How does a protein grip a surface made largely of loops and polar side chains? The site considered here, on the Fe-S cluster assembly iron-binding protein IscA from Halanaerobium, mixes amides and charged groups with a few cysteines and hydrophobic residues. Polar groups that leave water need replacement hydrogen bonds, while nonpolar ones need a close fit.

Target sequence: MGLFDKIKSIFNGNGGSQSNLIDIYIEDDKCGNQMKLIFRKNYDIPKVYEDNREAAYEVKKVVVCDSCYNKIDLHLEFDKQYNIINQEVDQGKIIAKAEFENNQFLE

Starting nanobody (VHH): QVQLQESGGGLVQAGGSLRLSCKASGIIVRYTPMTWYRQAPGKERELVALIARKDYTNTVDSVKGRFTISRDNVQNTVYLEMNNLKPEDTAVYYCNARVNARNVDYWGQGTQVTVSS

Predicted structure:
């Protein structure tokens, strides 16, 4: 079993309440604060209705930083399986789950 | 475990200065949003100053120009330098660490600051 298979099973639960959610982790360019964003597939990620687009779903969201109130513009496009196929982030960047979970601790 | 320990409080005359310290263990202060709060008798706890990961700082208007938050990443300690103290600054001061990965705040025990007229 490869590392990608193990990581995929941790991040993507299929068939349960977790399979209806997409977690995105971002870092604010202004103050460095890191945040977890939770998107509900049925509520927060609307379908793309234009027939000539590769994306099946997309979200545009302004995220206000918890610490400094900087506005981070987030634009994500998804295929029919909710894999990210395009991402554009202004005033911030997408980070890995492991970076979000582990960088505050060192013994 | 995460622990925060405040020190540096005491009794001081109006116009005087104090420096509070918050020593942390179990977290890395450099990467953790750290906040000083205060609570005066009969009042709710209120935010005083915050320092973020990239040394972004913010202080509330009532103490702006008088209080400065800083940190020493080698000593893993956050400071609140308080100048030109007023009786209205009398409160218990608390250090807070926001650990986003655990969705939890950690608090110190508090240190008393008393400013006499």
């Amino acid at each position: 079993m490869g590392l990608f298979d193990k990581i995929k099973s941790i991040f993507n639960g299929n068939g349960g309440s977790q399979s209806n959610l997409i977690d995105i982790y971002i870092e604010d360019d202004k103050c460095g604060n890191q945040m977890k964003l939770i998107f509900r597939k049925n509520y927060d990620i609307p379908k793309v209705y234009e027939d000539n687009r590769e994306a099946a779903y997309e979200v545009k969201k302004v995220v206000v930083c918890d610490s400094c109130y900087n506005k981070i513009d987030l634009h994500l496009e998804f295929d029919k399986q909710y894999n990210i196929i395009n991402q554009e982030v202004d005033q911030g960047k997408i980070i890995a789950k492991a970076e979000f979970e582990n960088n505050q601790f060192l013994e | 475990q995460v622990q925060l320990q405040e020190s540096g409080g005491g009794l001081v005359q109006a116009g005087g200065s104090l420096r509070l310290s918050c020593k942390a263990s179990g977290i890395i202060v450099r990467y953790t949003p750290m906040t000083w709060y205060r609570q005066a008798p009969g009042k709710e706890r209120e935010l005083v100053a915050l320092i973020a990961r990239k040394d972004y700082t913010n202080t509330v208007d009532s103490v702006k120009g008088r209080f400065t938050i800083s940190r020493d990443n080698v000593q893993n300690t956050v400071y609140l330098e308080m100048n030109n103290l007023k009786p209205e600054d009398t409160a218990v001061y608390y250090c807070n660490a926001r650990v986003n990965a655990r969705n939890v705040d950690y608090w110190g025990q508090g240190t008393q600051v008393t400013v006499s007229s």

All structures and binding outcomes here come from computation, not experiment. Residues are numbered sequentially along each chain, without an antibody numbering scheme.

Initially, the nanobody's CDR2 loop lies against target residues 29 to 34, while CDR1 and CDR3 meet the target's C-terminal stretch around Gln104 and Phe105. Each mutant is built on, and compared with, the working design, meaning the best so far. Replacements are always in the binder.

## Mutant 1: positions 50 and 53

L50F + R53S is predicted to impair binding severely. Binder Leu50 only grazes target Ser67, but Arg53 packs against target Gly32 and Gln34 and hydrogen-bonds to the latter. The mutant has no reliable pose, so either serine's short reach or phenylalanine's bulk could be responsible.

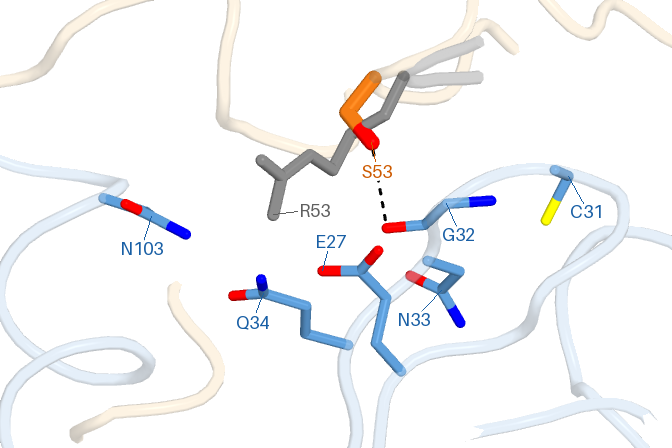
R53S near target Glu27, Gly32 and Gln34, with the old side chain gray, the new one orange and target residues blue. Here and below, any dashes link polar atoms that lie close in one sampled model; a bond that most other predictions lack is treated as absent in the text.

## Mutant 2: positions 53 and 102

With R53H + R102S, predicted binding is greatly reduced. Two binder arginines go: Arg53 in CDR2, and Arg102, which rests on target Phe105 from CDR3. No convincing complex emerges. Changing position 53 is the common thread so far, though it is not isolated.

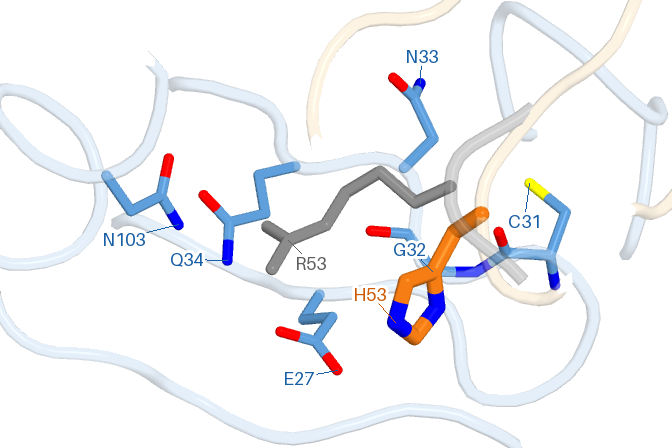
R53H, laid onto the earlier design's pose, near target Glu27, Gly32 and Gln34.

## Mutant 3: positions 31 and 101

Y31F + A101S is predicted to be tolerated. Binder Phe31 packs on target Asn103 and Gln104 as tyrosine does, suggesting that the hydroxyl is dispensable. Binder Ser101 stays against target Glu101 and also touches target Phe100. Without a gain, neither is kept.

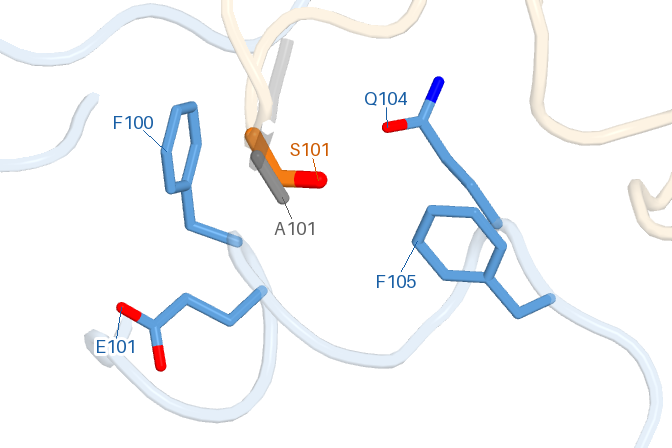
A101S beside target Phe100 and Glu101.

## Mutant 4: positions 27 and 52

I27F + A52Q is predicted to improve binding. Binder position 27 packs on target Phe105 either way. In CDR2, Ala52 touches only target Cys31, whereas the longer Gln52 also hydrogen-bonds to target Asn33 and Ser67, a plausible source of the gain. Binder Arg53 acquires a salt bridge with target Glu27, while binder Asn100 changes hydrogen-bond partners. Both replacements enter the working design.

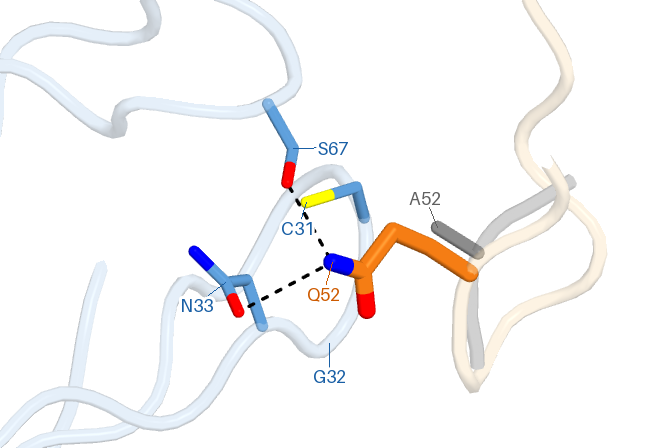
A52Q among target Cys31, Asn33 and Ser67.

## Mutant 5: positions 28 and 101

The modelled interaction gets weaker with I28T + A101V. In CDR1, Ile28 lies along target Gln104, Phe105, Leu106 and Glu107. The smaller, more polar threonine keeps the backbone hydrogen bond but packs only on target Gln104. Binder Val101 adds contact with target Phe105, apparently too little to compensate.

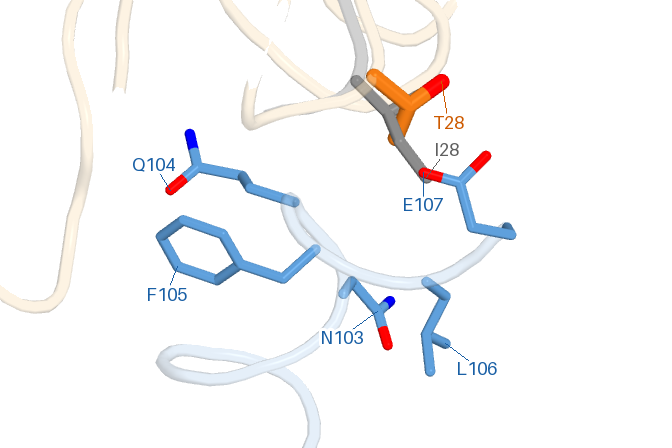
I28T beside target Gln104, Phe105, Leu106 and Glu107.

## Mutant 6: positions 28 and 101

I28V + A101P is predicted to be highly damaging. Valine shortens the binder side chain lying along the target's tail, and proline constrains the CDR3 backbone beside target Glu101. With no trustworthy pose, their effects cannot be separated.

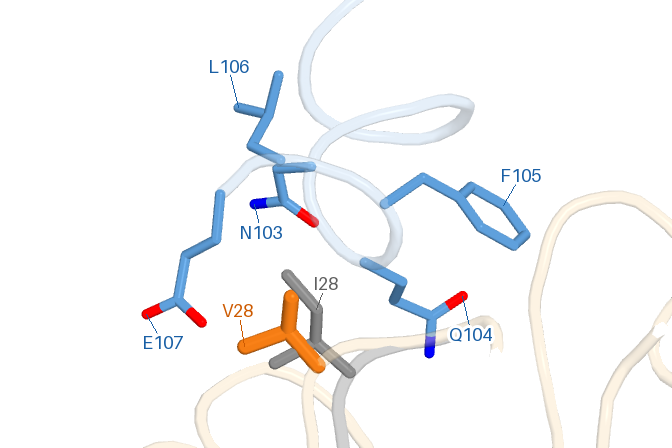
I28V near target Gln104, Phe105 and Leu106.

## Mutant 7: positions 30 and 53

Predicted binding is sharply reduced by R30W + R53N. Binder Arg30 has no stable target contact, whereas Arg53 now pairs with target Glu27. Asparagine lacks the charge and length for that salt bridge. This is a likely cause, but the complex is too uncertain to exclude the bulky tryptophan.

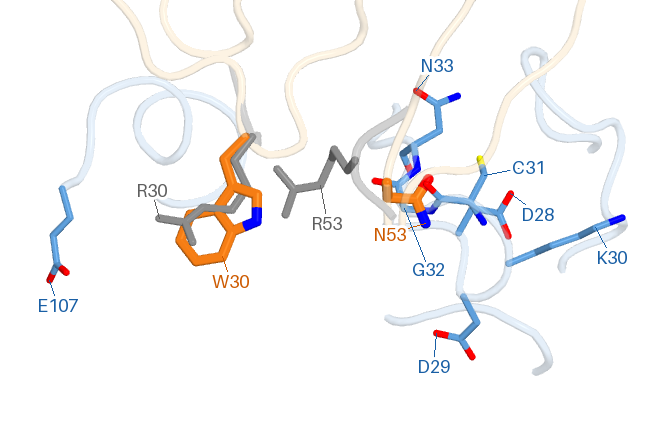
R53N + R30W, laid onto the earlier design's pose, with target Asp29, Cys31, Gly32 and Asn33.

## Mutant 8: positions 28, 32 and 100

I28F + T32G + N100K is predicted to impair binding. Binder Phe28 loses the backbone hydrogen bond to target Gln104 and the packing on target Phe105 and Glu107. Gly32 gives up a faint contact with that same glutamine. In CDR3, Lys100 gains a salt bridge to target Asp66, but both it and binder Arg98 lose their bonds to target Gln104. The new ion pair seemingly cannot repay these losses.

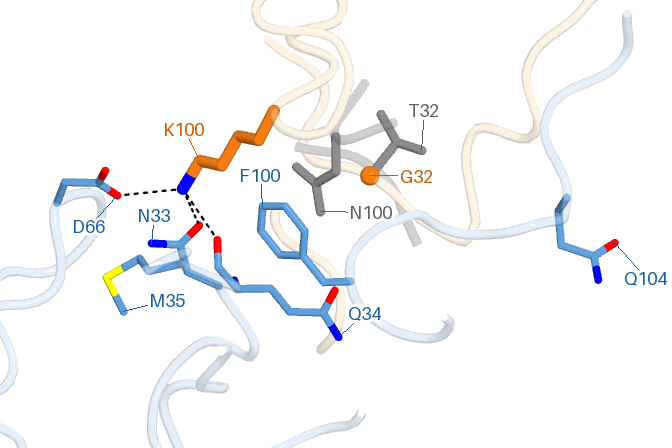
N100K + T32G with target Asn33, Gln34, Asp66, Phe100 and Gln104.

## Mutant 9: positions 54 and 56

With K54T + Y56L, the modelled interaction gets much weaker. Binder Lys54 hydrogen-bonds to the backbone of target Asp29 and Cys31, and Tyr56 covers target Cys31 and Cys68. Shrinking both may undo CDR2's hold, although no dependable pose shows how.

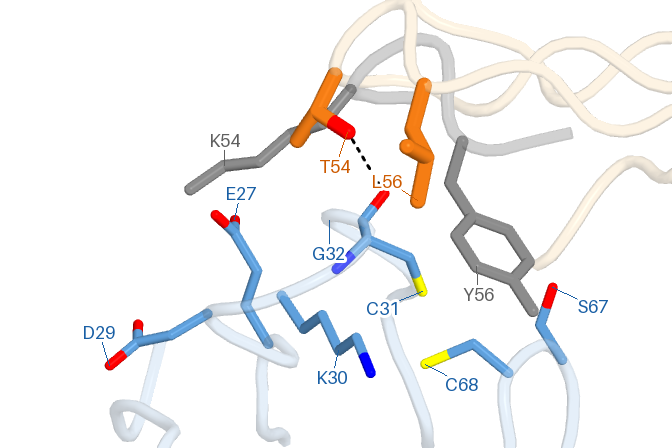
K54T + Y56L near target Asp29, Cys31 and Cys68.

## Mutant 10: positions 27 and 56

F27I + Y56W is predicted to be advantageous. Binder position 27 returns to isoleucine, still against target Phe105. Trp56 keeps both target cysteines and extends to target Ser67, so its broader ring probably helps. Hydrogen bonds also appear from binder Thr32 to target Gln104 and from binder Asn100 to target Gln34. The working design now carries Gln52 and Trp56.

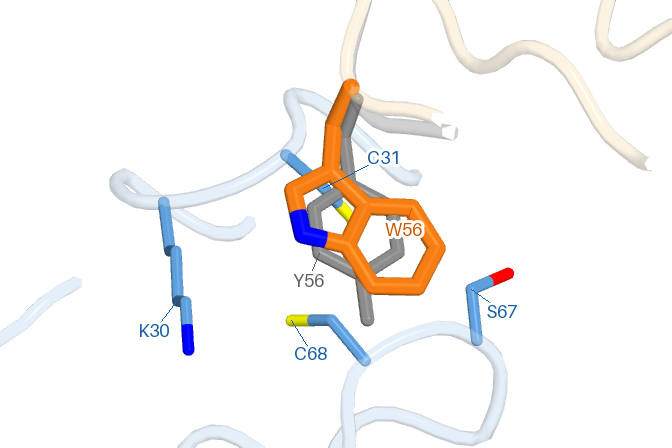
Y56W against target Cys31, Ser67 and Cys68.

## Mutant 11: positions 100 and 101

Predicted binding is reduced for N100Q + A101S. Binder Asn100 links target Gln34, Phe100 and Gln104; here the longer glutamine bonds to target Asn33 and the Gln34 backbone and lets go of Gln104. Binder Ser101 gains a bond to the backbone of target Glu101 but leaves target Phe105. CDR3's looser hold on the tail may explain the drop.

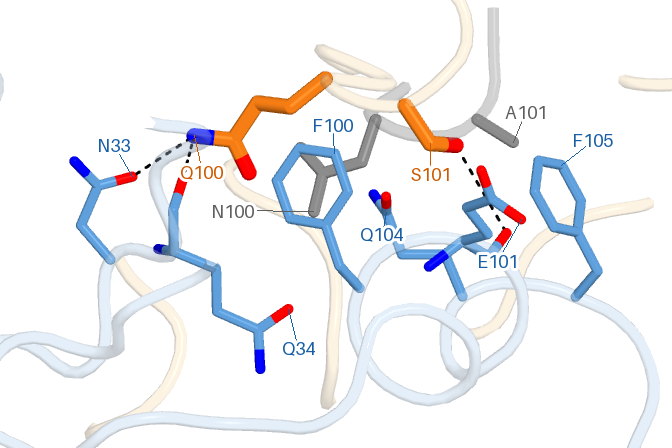
N100Q + A101S with target Asn33, Gln34, Phe100, Glu101 and Gln104.

## Mutant 12: positions 52 and 101

Q52A + A101S is predicted to impair binding heavily. Binder Ala52 cannot hydrogen-bond to target Asn33 and Ser67, and Trp56 also loses target Ser67. Binder Ser101 again leaves target Phe105. Since A101S was tolerated in mutant 3, albeit in another background, losing the glutamine is the likelier cause.

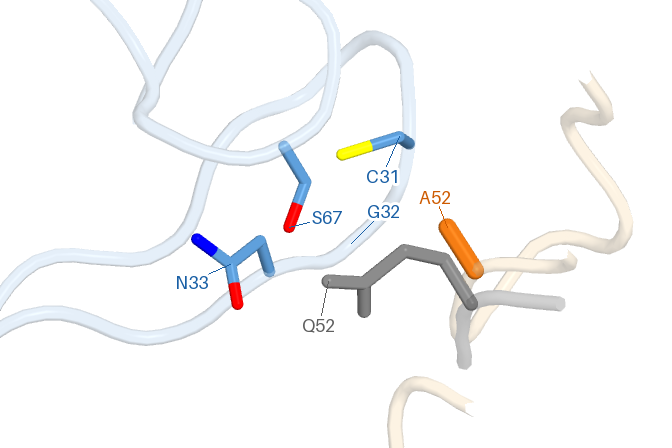
Q52A near target Cys31, Asn33 and Ser67.

## Mutant 13: positions 98 and 100

R98H + N100Q leaves predicted binding essentially unchanged. Binder position 98 bonds to target Gln104 through its backbone, which histidine can do equally well. This time binder Gln100 reproduces all of asparagine's contacts, so its behavior appears to depend on its neighbors. The working design stays as it is.

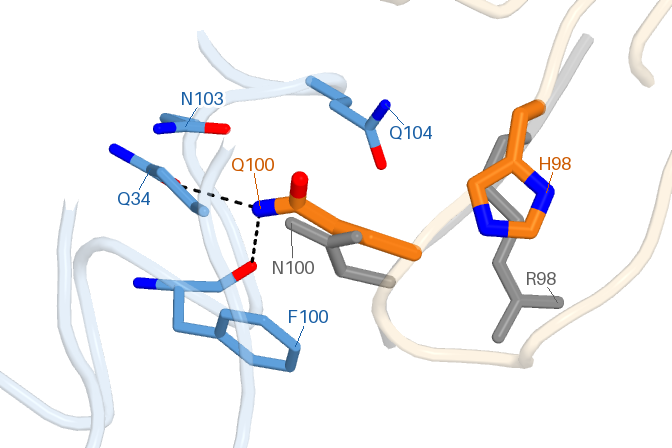
N100Q + R98H with target Gln34, Phe100 and Gln104.

## Mutant 14: positions 26, 27 and 52

G26Q + I27A + Q52L is predicted to be severely damaging. Binder Gly26 only brushes target Phe105, but Ile27 packs on it, and alanine offers less surface. Leucine at 52 is near glutamine's size yet has no amide for target Asn33 and Ser67. The mutant cannot be placed confidently, so any of the three may contribute.

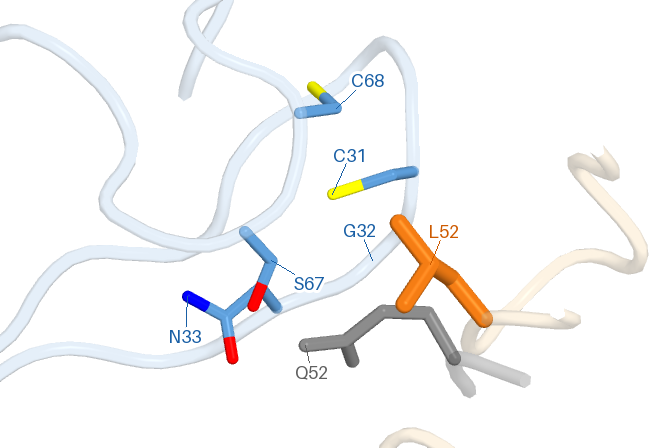
Q52L near target Cys31, Asn33 and Ser67.

## Mutant 15: positions 100 and 104

Predicted binding is about the same with N100Q + V104A. Binder Gln100 again preserves the links to target Gln34, Phe100 and Gln104, and binder position 104 makes no lasting contact as valine or alanine. Neither replacement is kept.

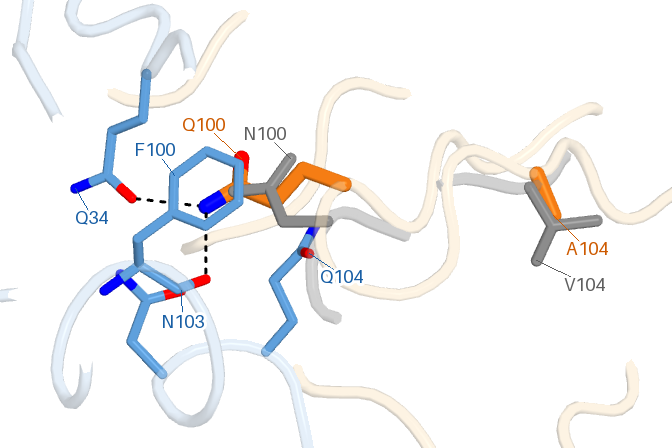
N100Q + V104A with target Gln34, Phe100 and Gln104.

## Mutant 16: positions 31 and 99

Y31D + V99I makes the modelled interaction weaker. Binder Ile99 packs on target Phe105 as valine does. Binder Asp31, however, loses target Asn103 and scarcely reaches Gln104, suggesting that a small charged group cannot substitute for the ring. Binder Asn100 also loses its bonds to target Gln34 and Phe100.

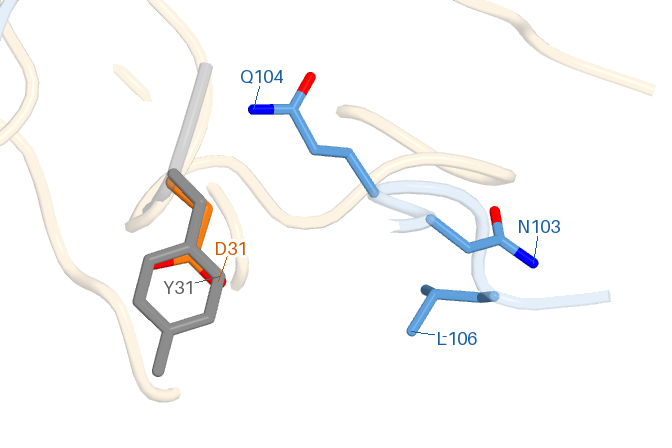
Y31D beside target Asn103 and Gln104.

## Mutant 17: positions 31 and 53

For Y31F + R53H, predicted binding is greatly reduced. Binder Phe31 keeps its packing, as in mutant 3. Binder His53 stays against target Gly32 and Gln34 but loses arginine's salt bridge to target Glu27 and its hydrogen bond to target Asn103. Binder Gln52 loses its bond to target Asn33 too. The pattern points to arginine's reach and charge.

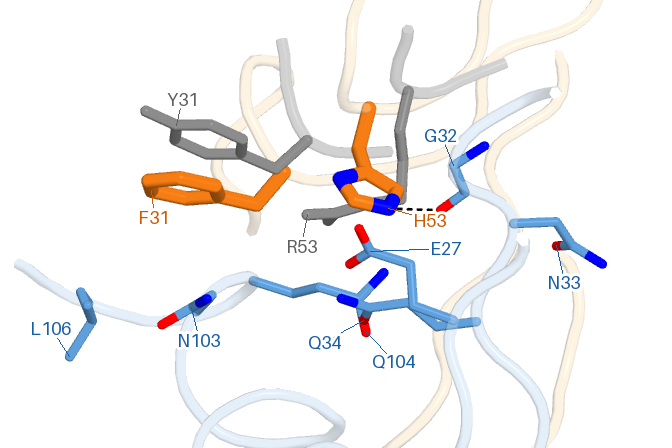
R53H + Y31F with target Glu27, Gly32, Gln34, Asn103 and Gln104.

## Mutant 18: positions 31, 98 and 100

Y31L + R98H + N100Q is predicted to impair binding. Binder His98 and Gln100 keep their contacts and were tolerated together in mutant 13, which singles out Y31L. Leucine touches target Asn103 but not Gln104, and the Arg53 salt bridge to target Glu27 disappears. A flat ring seems to suit this spot better than a branched chain.

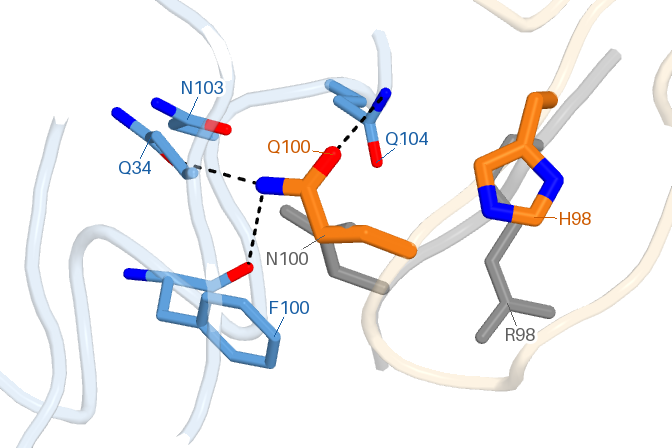
N100Q + R98H with target Gln34, Phe100, Asn103 and Gln104.

## Mutant 19: positions 33, 58 and 98

Predicted binding is improved by P33K + N58K + R98H. Binder Lys33 trades proline's faint contact with target Gln104 for one with Ser67, and Lys58 newly skims target Ser67 and Tyr69. Binder His98 keeps its backbone bond, while Ile27 shifts from target Phe105 to Gln104. These contacts do not clearly explain the gain. All three replacements are kept.

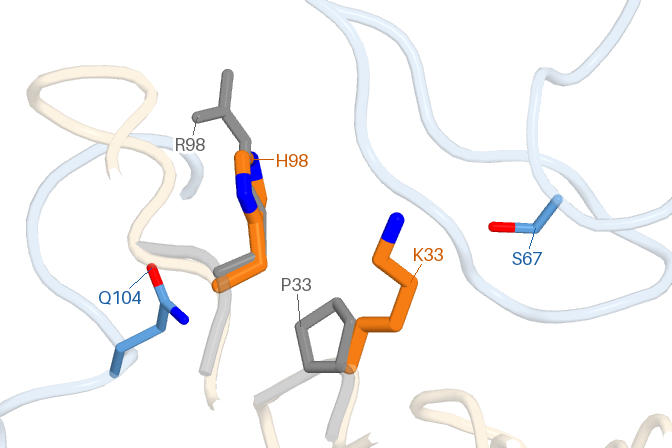
R98H + P33K with target Ser67 and Gln104.

## What this target wants

The best design overall is mutant 19, carrying P33K + A52Q + Y56W + N58K + R98H. Its predicted binding is greatly improved over the start, with moderate confidence in the modelled interface.

Final sequence: QVQLQESGGGLVQAGGSLRLSCKASGIIVRYTKMTWYRQAPGKERELVALIQRKDWTKTVDSVKGRFTISRDNVQNTVYLEMNNLKPEDTAVYYCNAHVNARNVDYWGQGTQVTVSS

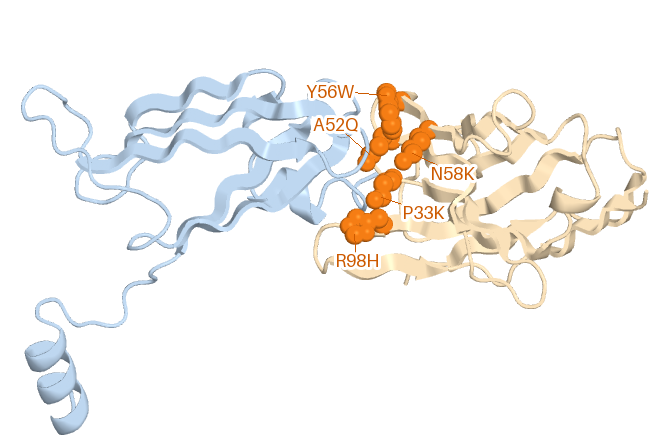
The final complex, with the target pale blue, the binder pale orange and side chains that differ from the start as orange spheres.

The predictions favor a binder that holds two patches, although most evidence comes from combined replacements. In CDR2, they favor Gln52 to hydrogen-bond with target Asn33 and Ser67, Arg53 to reach target Glu27, Lys54 against the target's Asp29 to Gly32 backbone, and a broad aromatic at 56 over the two target cysteines.

Along the target's tail, they favor binder Ile28, an aromatic ring at 31, and hydrophobic side chains at 27 and 99. An amide at binder position 100 links target Gln34 to Gln104, with alanine the safest neighbor at 101. Position 98 bonds through its backbone and accepts arginine or histidine. Lysines at 33 and 58 accompany a predicted gain whose cause is unclear.

The changes to avoid, by these predictions, are shortening Arg53, removing the amide at 52, shrinking 54 and 56 together, replacing Ile28, removing the ring at 31, and accepting new polar contacts at the expense of the hold on target Gln104.